The target is an ester cyclase from Pseudomonadota.

Target sequence: MSQPGNATANSHRALIQQAFALQNAHEADALAALHAPDSVFQDIPLQAFPNGHEEMKTLWRDTWASLSNFTMDPDFIIADETGGAASFTMSGTHTGDFPGYPATGNTFSLKGASVIRIVDGKIVEWIDYWSTGDLEQQLQAR

Starting nanobody, numbered sequentially rather than by an antibody scheme: EVQLVESGGGLVQAGGSLRLSCVASGITSISPLMAWYRQPPGNERDWVATILGAETFYADSVKGRFTVSRDNAKNTLYLQMNSLEPEDTATYYCWDKSYQIWGQGTLVTVSS

Modelled complex:
């Protein structure tokens, strides 16, 4: 009798959903706790490559301080035994200084994706992809 | 005025248990997102546990020993602390995300 994969994939999907929920709640400590101690977090468009949980939390808190009501709302999540991927819409209001951009007061809404690896119930890799060009255009509008 | 008041702290021997309560007043319901933090003597405030709706999250140092829960009818957040260690000695604070308020803290001292 074989029951391959489905329970693990469901648990990985749930973990990814929890990570987005904690991100949207701006709960850096709880979000970091979903990551292994040596997890690799990368925001490719920002070229942000924090080393360890404290730098990850600093990156997240700085982002949330600069972008009021910042959310990354997933609309599609797929997972398997090794991790998963998600597409999301990220949005917020540019109320603080974001890297390279003094506050504009403008809102934004743009698409992005995350690629995730999971080992032993912990995130070991989380990589975000989105468009700096789209963001810049929306922050400079009007 | 919204206030959070922690209680249940005290002196306990290593291996023992305590249950902390955090009662909210001045509101009709506690927020879906609440947390426990602790401040060991002479150190910074450390995260302990978070509850977000029905989901719970724990610092690695307390996972398996501590349980966060809530009673919405009593506007109360709980922290059940089992298998206490001297390193758990700290002032424990309740935090409510929606109101961005802290309680005044309750001291837990774990003797060896």
């Amino acid at each position: 009798m074989s029951q391959p994969g489905n329970a693990t994939a469901n648990s990985h999907r749930a973990l990814i959903q929890q990570a987005f929920a904690l991100q949207n709640a701006h709960e850096a400590d709880a979000l970091a706790a979903l990551h292994a101690p040596d997890s690799v977090f990368q925001d490719i468009p920002l070229q942000a490559f924090p080393n360890g949980h404290e730098e990850m939390k600093t990156l997240w808190r700085d982002t949330w301080a600069s972008l009021s009501n910042f959310t990354m709302d997933p609309d599609f999540i797929i997972a398997d035994e090794t991790g998963g991927a998600a597409s999301f819409t990220m949005s917020g209001t540019h109320t603080g200084d974001f890297p390279g951009y003094p506050a504009t007061g403008n809102t934004f809404s743009l698409k992005g994706a995350s690629v995730i690896r999971i080992v032993d119930g912990k995130i070991v890799e989380w990589i975000d992809y989105w468009s700096t060009g789209d963001l810049e255009q929306q922050l400079q509008a009007r | 005025e919204v206030q959070l008041v922690e209680s249940g702290g005290g002196l306990v021997q290593a291996g023992g248990s305590l249950r902390l309560s955090c009662v909210a007043s001045g509101i009709t319901s506690i927020s879906p997102l609440m947390a426990w933090y602790r401040q060991p003597p002479g150190n910074e405030r450390d995260w302990v546990a978070t509850i977000l709706g029905a989901e719970t999250f724990y610092a690695d140092s307390v996972k398996g020993r501590f349980t966060v829960s809530r009673d919405n009818a009593k506007n109360t957040l709980y922290l059940q602390m089992n298998s206490l260690e001297p390193e758990d000695t700290a002032t424990y604070y309740c935090w409510d995300k929606s109101y961005q308020i802290w309680g005044q803290g309750t001291l837990v001292t774990v003797s060896s």

All structures and changes in binding described here are computed predictions, not laboratory measurements.

The first candidate is Thr50Ile, in the nanobody's CDR2, where threonine packs against the target's Ala30. Judged against the template (the best design so far, here the starting nanobody), its predicted hold on the target is looser. The model finds no convincing way to place it on the target. Isoleucine keeps threonine's branched shape but is larger and lacks the hydroxyl, so either crowding or the loss of a polar group could be responsible.

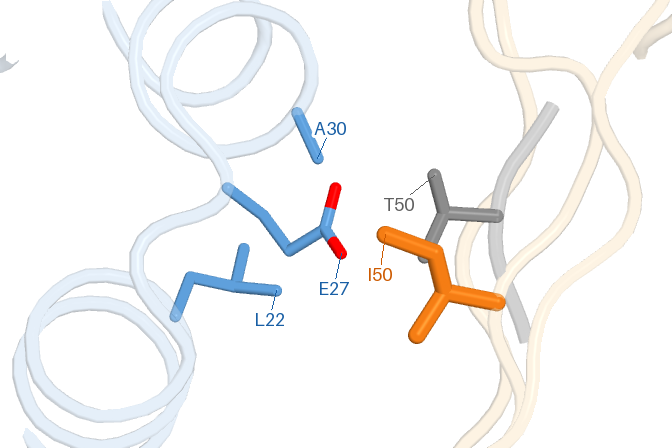
Thr50Ile beside target Leu22, Glu27 and Ala30, with the old side chain in gray, the new one in orange and the target's residues in blue. Dashes in these pictures mark polar contacts in a single prediction; some don't hold up in repeat predictions, and the text doesn't count them.

Leu52Ala, also in CDR2, replaces a leucine that rests on the target's Ala21. Scored against the target, this candidate shows a predicted loss in affinity, and its binding position becomes uncertain. A target alanine offers only a methyl group, so the binder probably has to supply the reach, which a second alanine cannot do.

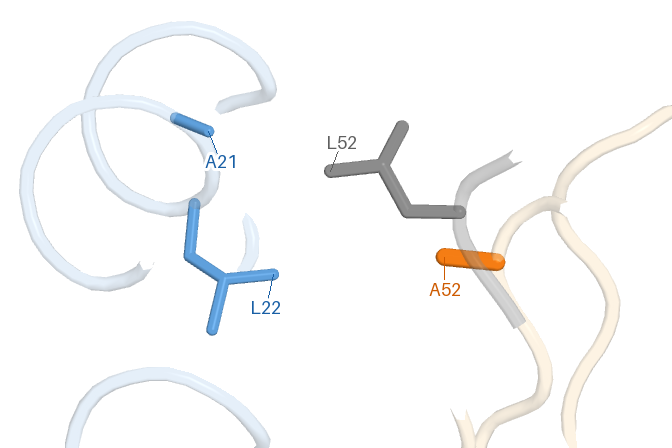
Leu52Ala with target Ala21 and Leu22.

Trp95Phe changes a CDR3 tryptophan that only grazes the target's Glu27. The predicted effect on binding is an improvement, and this candidate becomes the template. Phenylalanine makes no consistent contact with the target, so its own contacts do not explain the gain. The smaller ring may leave room for neighboring side chains to settle around that glutamate.

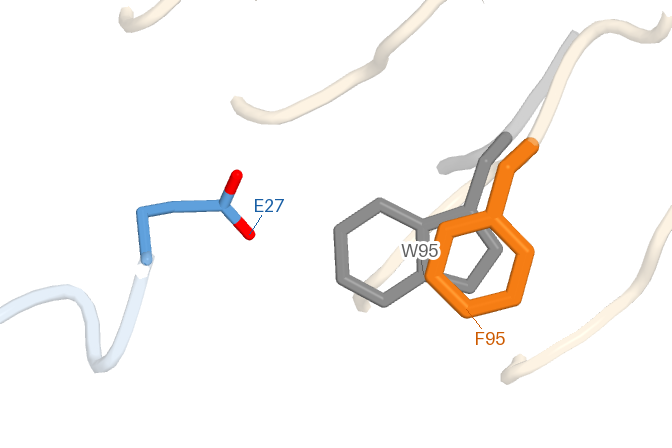
Trp95Phe near target Glu27.

Lys97Leu alters another CDR3 position. In the template, this lysine donates a hydrogen bond to the backbone of target His26 and forms a salt bridge with target Glu27. The candidate's modelled hold is much looser, and no reliable bound arrangement emerges. Leucine has neither a charge nor a side-chain donor, so the likely cause is that both links to this target loop disappear at once.

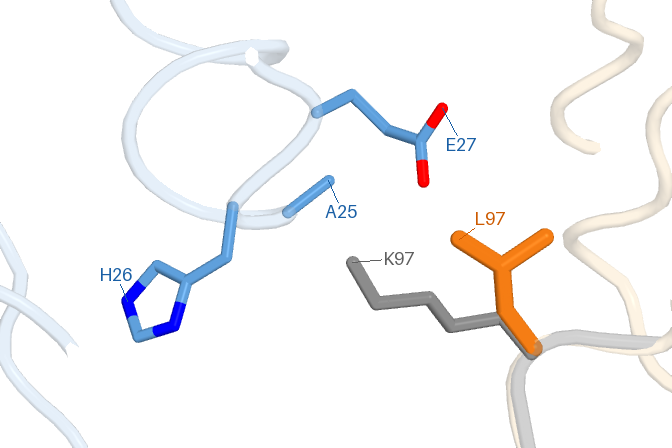
Lys97Leu laid onto the template's pose, with target Ala25, His26 and Glu27.

Leu33Met moves to CDR1, where the template's leucine packs against the target's Glu27. The prediction is a large loss in affinity, with the nanobody no longer placed confidently. Methionine is just as able to make nonpolar contacts, which points to shape as the problem: its longer, more flexible chain may fit poorly beside the glutamate.

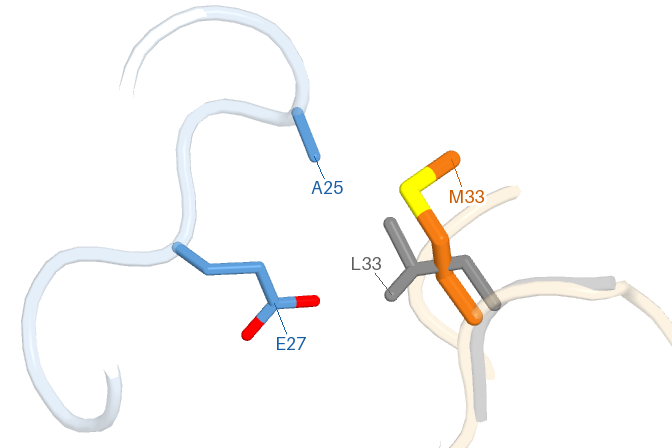
Leu33Met with target Ala25 and Glu27.

Leu33Trp puts a large aromatic group in place of the same leucine, again facing target Glu27. Relative to the template, the computed effect on binding is a sharp reduction. There is no trustworthy complex from which to read new contacts. Taken with methionine, the result suggests that this position has little room for a side chain extending beyond leucine.

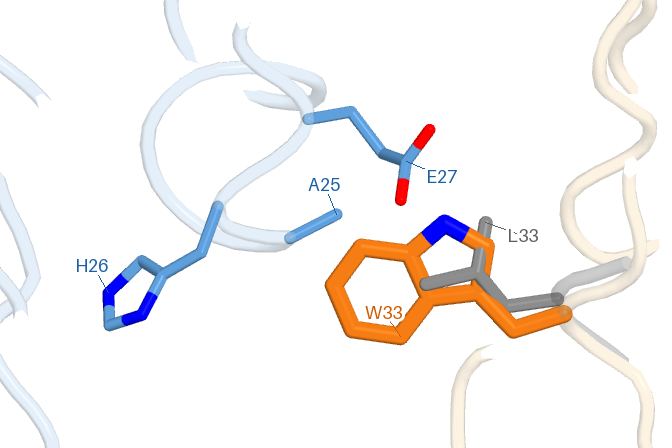
Leu33Trp overlaid on the template's pose, with target Ala25, His26 and Glu27.

Phe57Tyr adds a hydroxyl to a CDR2 ring that lies against the target's Gln18, Leu22 and Ala30. Judged against the template, the predicted hold is neither firmer nor looser. Tyrosine keeps all three contacts and also touches target Leu34. The shared ring probably does the useful work on this largely nonpolar helical surface, while the hydroxyl is tolerated without evident benefit. The template keeps phenylalanine.

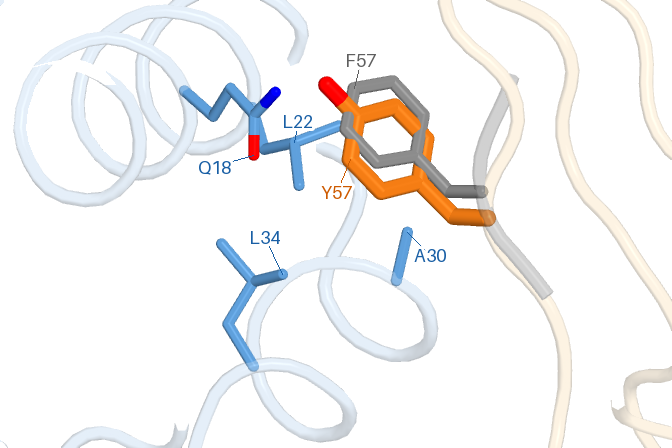
Phe57Tyr among target Gln18, Leu22, Ala30 and Leu34.

Thr50Asn returns to the CDR2 threonine, which in the current template both packs against target Glu27 and hydrogen-bonds to it. Scored against the target, the candidate shows a large predicted loss in affinity and has no well-defined binding position. Asparagine can donate hydrogen bonds, but its amide is bulkier and sits farther from the backbone than threonine's hydroxyl. Polarity alone therefore seems insufficient without the matching size and geometry.

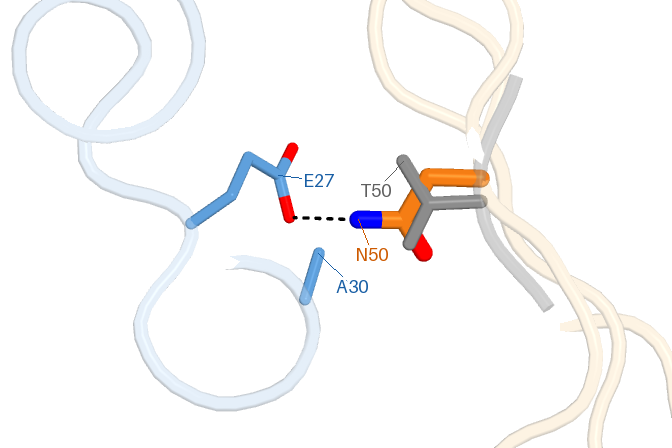
Thr50Asn with target Glu27 and Ala30.

Leu33Asn exchanges the CDR1 leucine that leans on target Glu27 for a polar residue of similar size. The modelled effect on binding is a steep reduction, and the placement on the target is again unreliable. Although glutamate ends in a charge, its stem is nonpolar. Position 33 may mainly cover that stem, a role poorly suited to an amide that must give up its water to pack there.

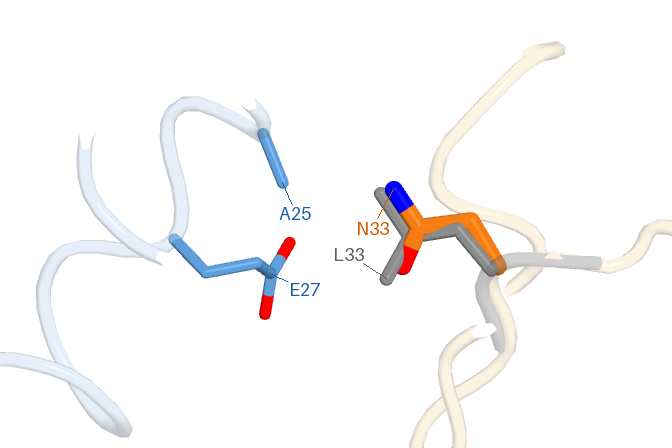
Leu33Asn superimposed on the template's pose, with target Ala25 and Glu27.

Thr50Tyr replaces the threonine that packs on and hydrogen-bonds to target Glu27 with a phenolic side chain. This candidate's predicted hold is far looser than the template's, and the model cannot settle on a complex. Tyrosine still offers a hydroxyl, but at the far end of a ring. It probably overshoots the glutamate and crowds the nearby target surface.

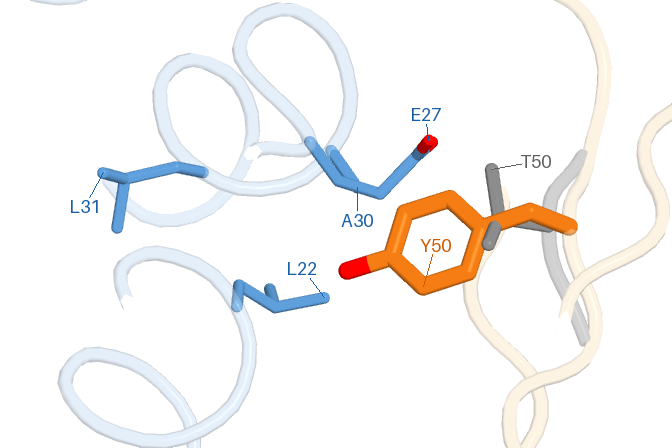
Thr50Tyr laid onto the template's pose, with target Leu22, Glu27, Ala30 and Leu31.

Pro32Glu changes a CDR1 proline that has no persistent contact with the target. The computed result is a gain in affinity, and the swap joins Trp95Phe in the template. The glutamate makes no persistent contact either, so the contacts leave this gain unexplained. Removing proline's backbone constraint might let CDR1 sit more favorably, but that effect cannot be separated from adding a charge.

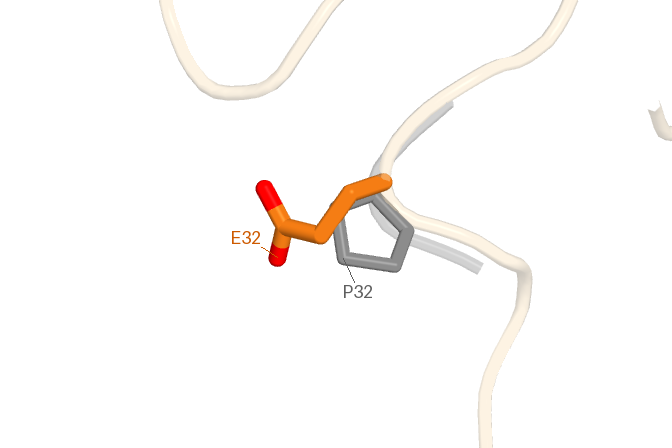
Pro32Glu, with no target residue close enough to be drawn.

Leu52Asp alters the CDR2 leucine, which in this template only brushes the target's Ala21, Leu22 and Ala25. The predicted effect on binding is a large reduction, with no dependable docking position. Aspartate brings a shorter, charged side chain to three nonpolar ones, none of which can compensate it for lost water. The light contact made by leucine may matter more than it appears to.

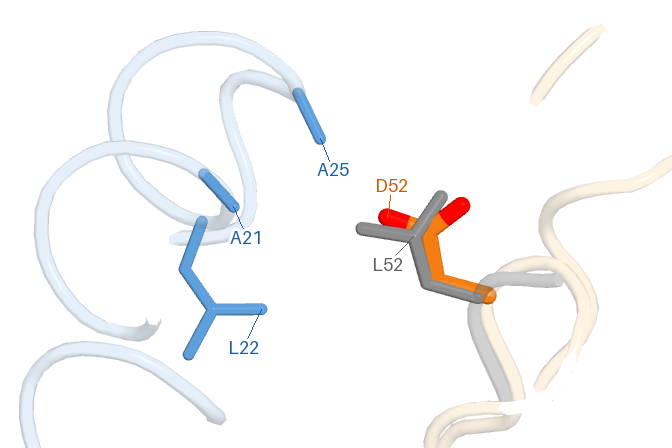
Leu52Asp overlaid on the template's pose, with target Ala21, Leu22 and Ala25.

Leu52Pro substitutes a small ring for the same leucine and its light touch on target Ala21, Leu22 and Ala25. Against the template, the modelled hold is much looser, and the bound arrangement is uncertain. Proline is nonpolar, but it curls back onto its own backbone instead of reaching toward the target helix. It may also distort CDR2, which carries other contacting residues.

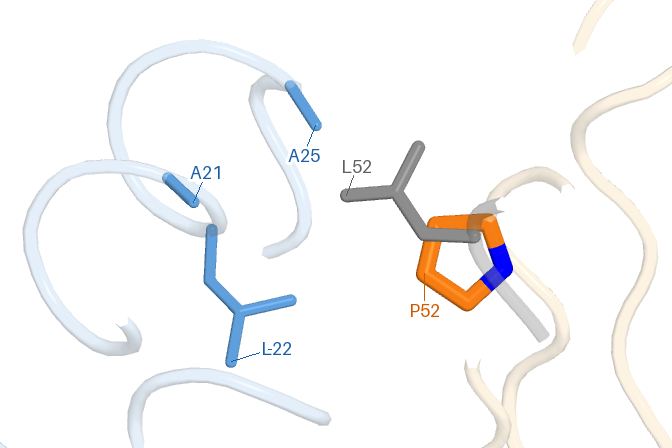
Leu52Pro with target Ala21, Leu22 and Ala25.

Leu52Val shortens that leucine by one carbon, opposite the same three target residues. Scored against the target, it gives a large predicted loss in affinity. Valine still grazes target Leu22 and Ala25 but no longer reaches Ala21, and the binder's Leu33 loses its packing on target Glu27. Together with alanine, aspartate and proline, this suggests that the position needs leucine's length as well as its nonpolar character, perhaps to keep the neighboring contacts seated.

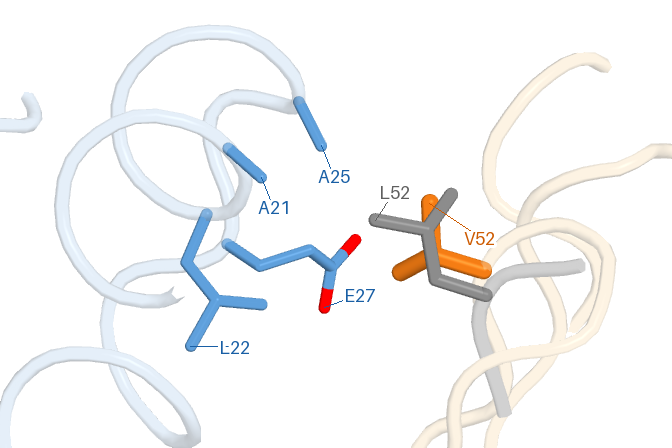
Leu52Val with target Ala21, Leu22, Ala25 and Glu27.

Leu33Val makes the same shortening in CDR1, at the leucine packed against target Glu27. The predicted effect on binding is a large improvement, and the candidate becomes the template, retaining Trp95Phe+Pro32Glu. Valine preserves the packing on the glutamate, while the binder's Lys97 now also packs against target His26. A compact nonpolar side chain may let this target loop nestle closer. That reading fits the losses with the longer methionine, the bulkier tryptophan and the polar asparagine.

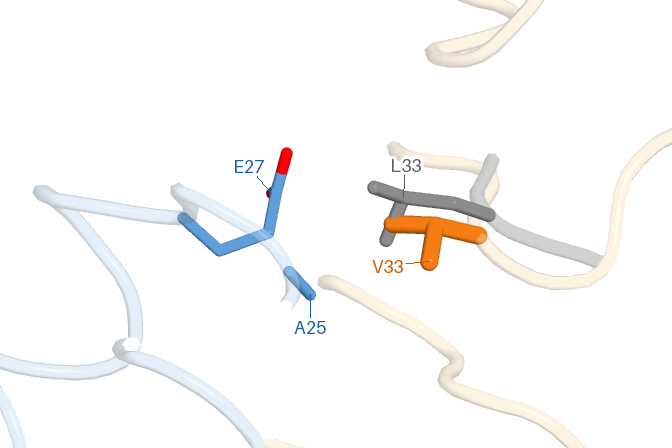
Leu33Val with target Ala25 and Glu27.

Lys97Tyr replaces the CDR3 lysine, which now packs on target His26 and Glu27, hydrogen-bonds to the histidine's backbone and pairs with the glutamate's charge. The candidate's computed hold is far looser than the template's, and no credible binding position is found. Tyrosine could in principle pack and donate a hydrogen bond, but it is rigid and uncharged. As with leucine, the likely deficit is a positive charge on a chain flexible enough to reach both partners.

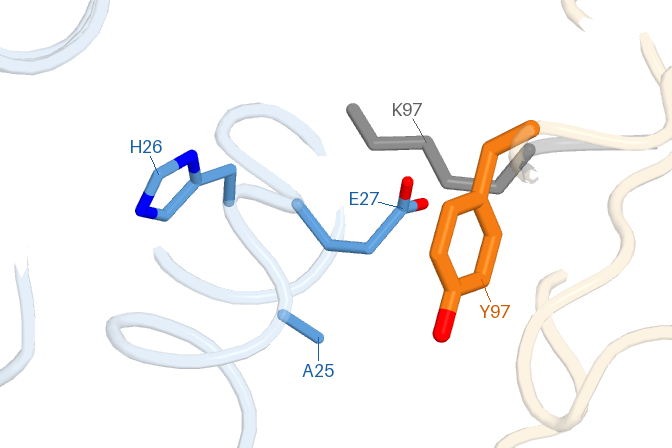
Lys97Tyr superimposed on the template's pose, with target Ala25, His26 and Glu27.

Thr50Glu changes the CDR2 threonine, which in this template hydrogen-bonds to target Glu27 and packs against both Glu27 and Ala30. The prediction is a large loss in affinity, with no secure placement on the target. The swap trades a hydrogen-bond donor for a negative charge next to another negative charge, so repulsion is likely. Like isoleucine, asparagine and tyrosine, glutamate is also larger than threonine, making tight space a plausible common cause.

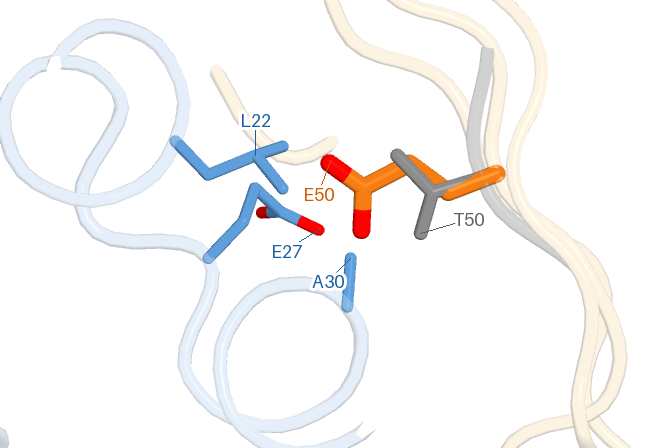
Thr50Glu laid onto the template's pose, with target Leu22, Glu27 and Ala30.

The best design overall is Pro32Glu+Leu33Val+Trp95Phe. It is predicted to bind far better than the starting nanobody, and its interface is modelled with confidence.

Final sequence: EVQLVESGGGLVQAGGSLRLSCVASGITSISEVMAWYRQPPGNERDWVATILGAETFYADSVKGRFTVSRDNAKNTLYLQMNSLEPEDTATYYCFDKSYQIWGQGTLVTVSS

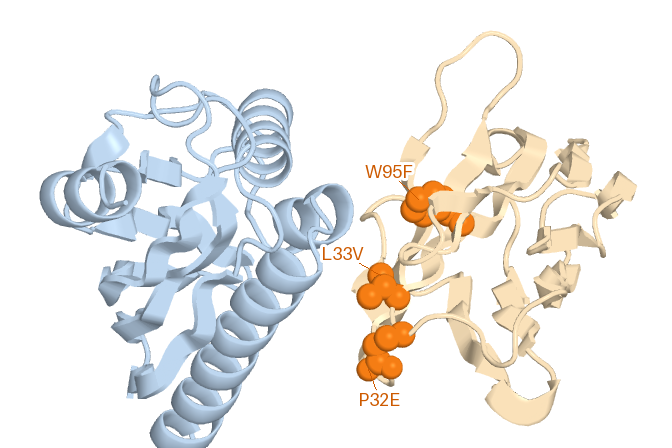
The whole final complex, with the target in pale blue, the binder in pale orange and the side chains that differ from the start as orange spheres.

On this target, the predictions favor a binder that closely surrounds the loop residues His26 and Glu27. Three binder positions share that job. Position 97 favors lysine, for its salt bridge to the glutamate and its hydrogen bond to the histidine's backbone. Position 50 favors threonine, small enough to pack while offering the glutamate a hydroxyl. Position 33 favors a compact nonpolar residue, with valine the best of those tried.

The adjoining target helices call for nonpolar cover. Binder Leu52 reaches target Ala21 and Ala25, and an aromatic ring at position 57 spans target Gln18, Leu22, Ala30 and Leu34, with phenylalanine and tyrosine predicted to serve about equally. Phe95 and Glu32 in the binder are also favored, although neither makes steady contact with the target.

The nanobody's framework completes the modelled interface: Tyr37 hydrogen-bonds to target Asp29, Trp47 packs on target Asp29, Ala30 and Ala33, and Asp60 forms a salt bridge with target Lys122. The binder's Lys63 lies near that same target lysine, a possible source of repulsion. None of these framework positions is varied here, so their importance is inferred from contacts alone.

The predictions argue against larger or acidic side chains at binder position 50, longer, bulkier or polar ones at 33, shorter or acidic ones at 52, and removing the positive charge at 97. They also favor judging size site by site, since the same leucine-to-valine swap gives a large predicted gain at 33 and a large predicted loss at 52.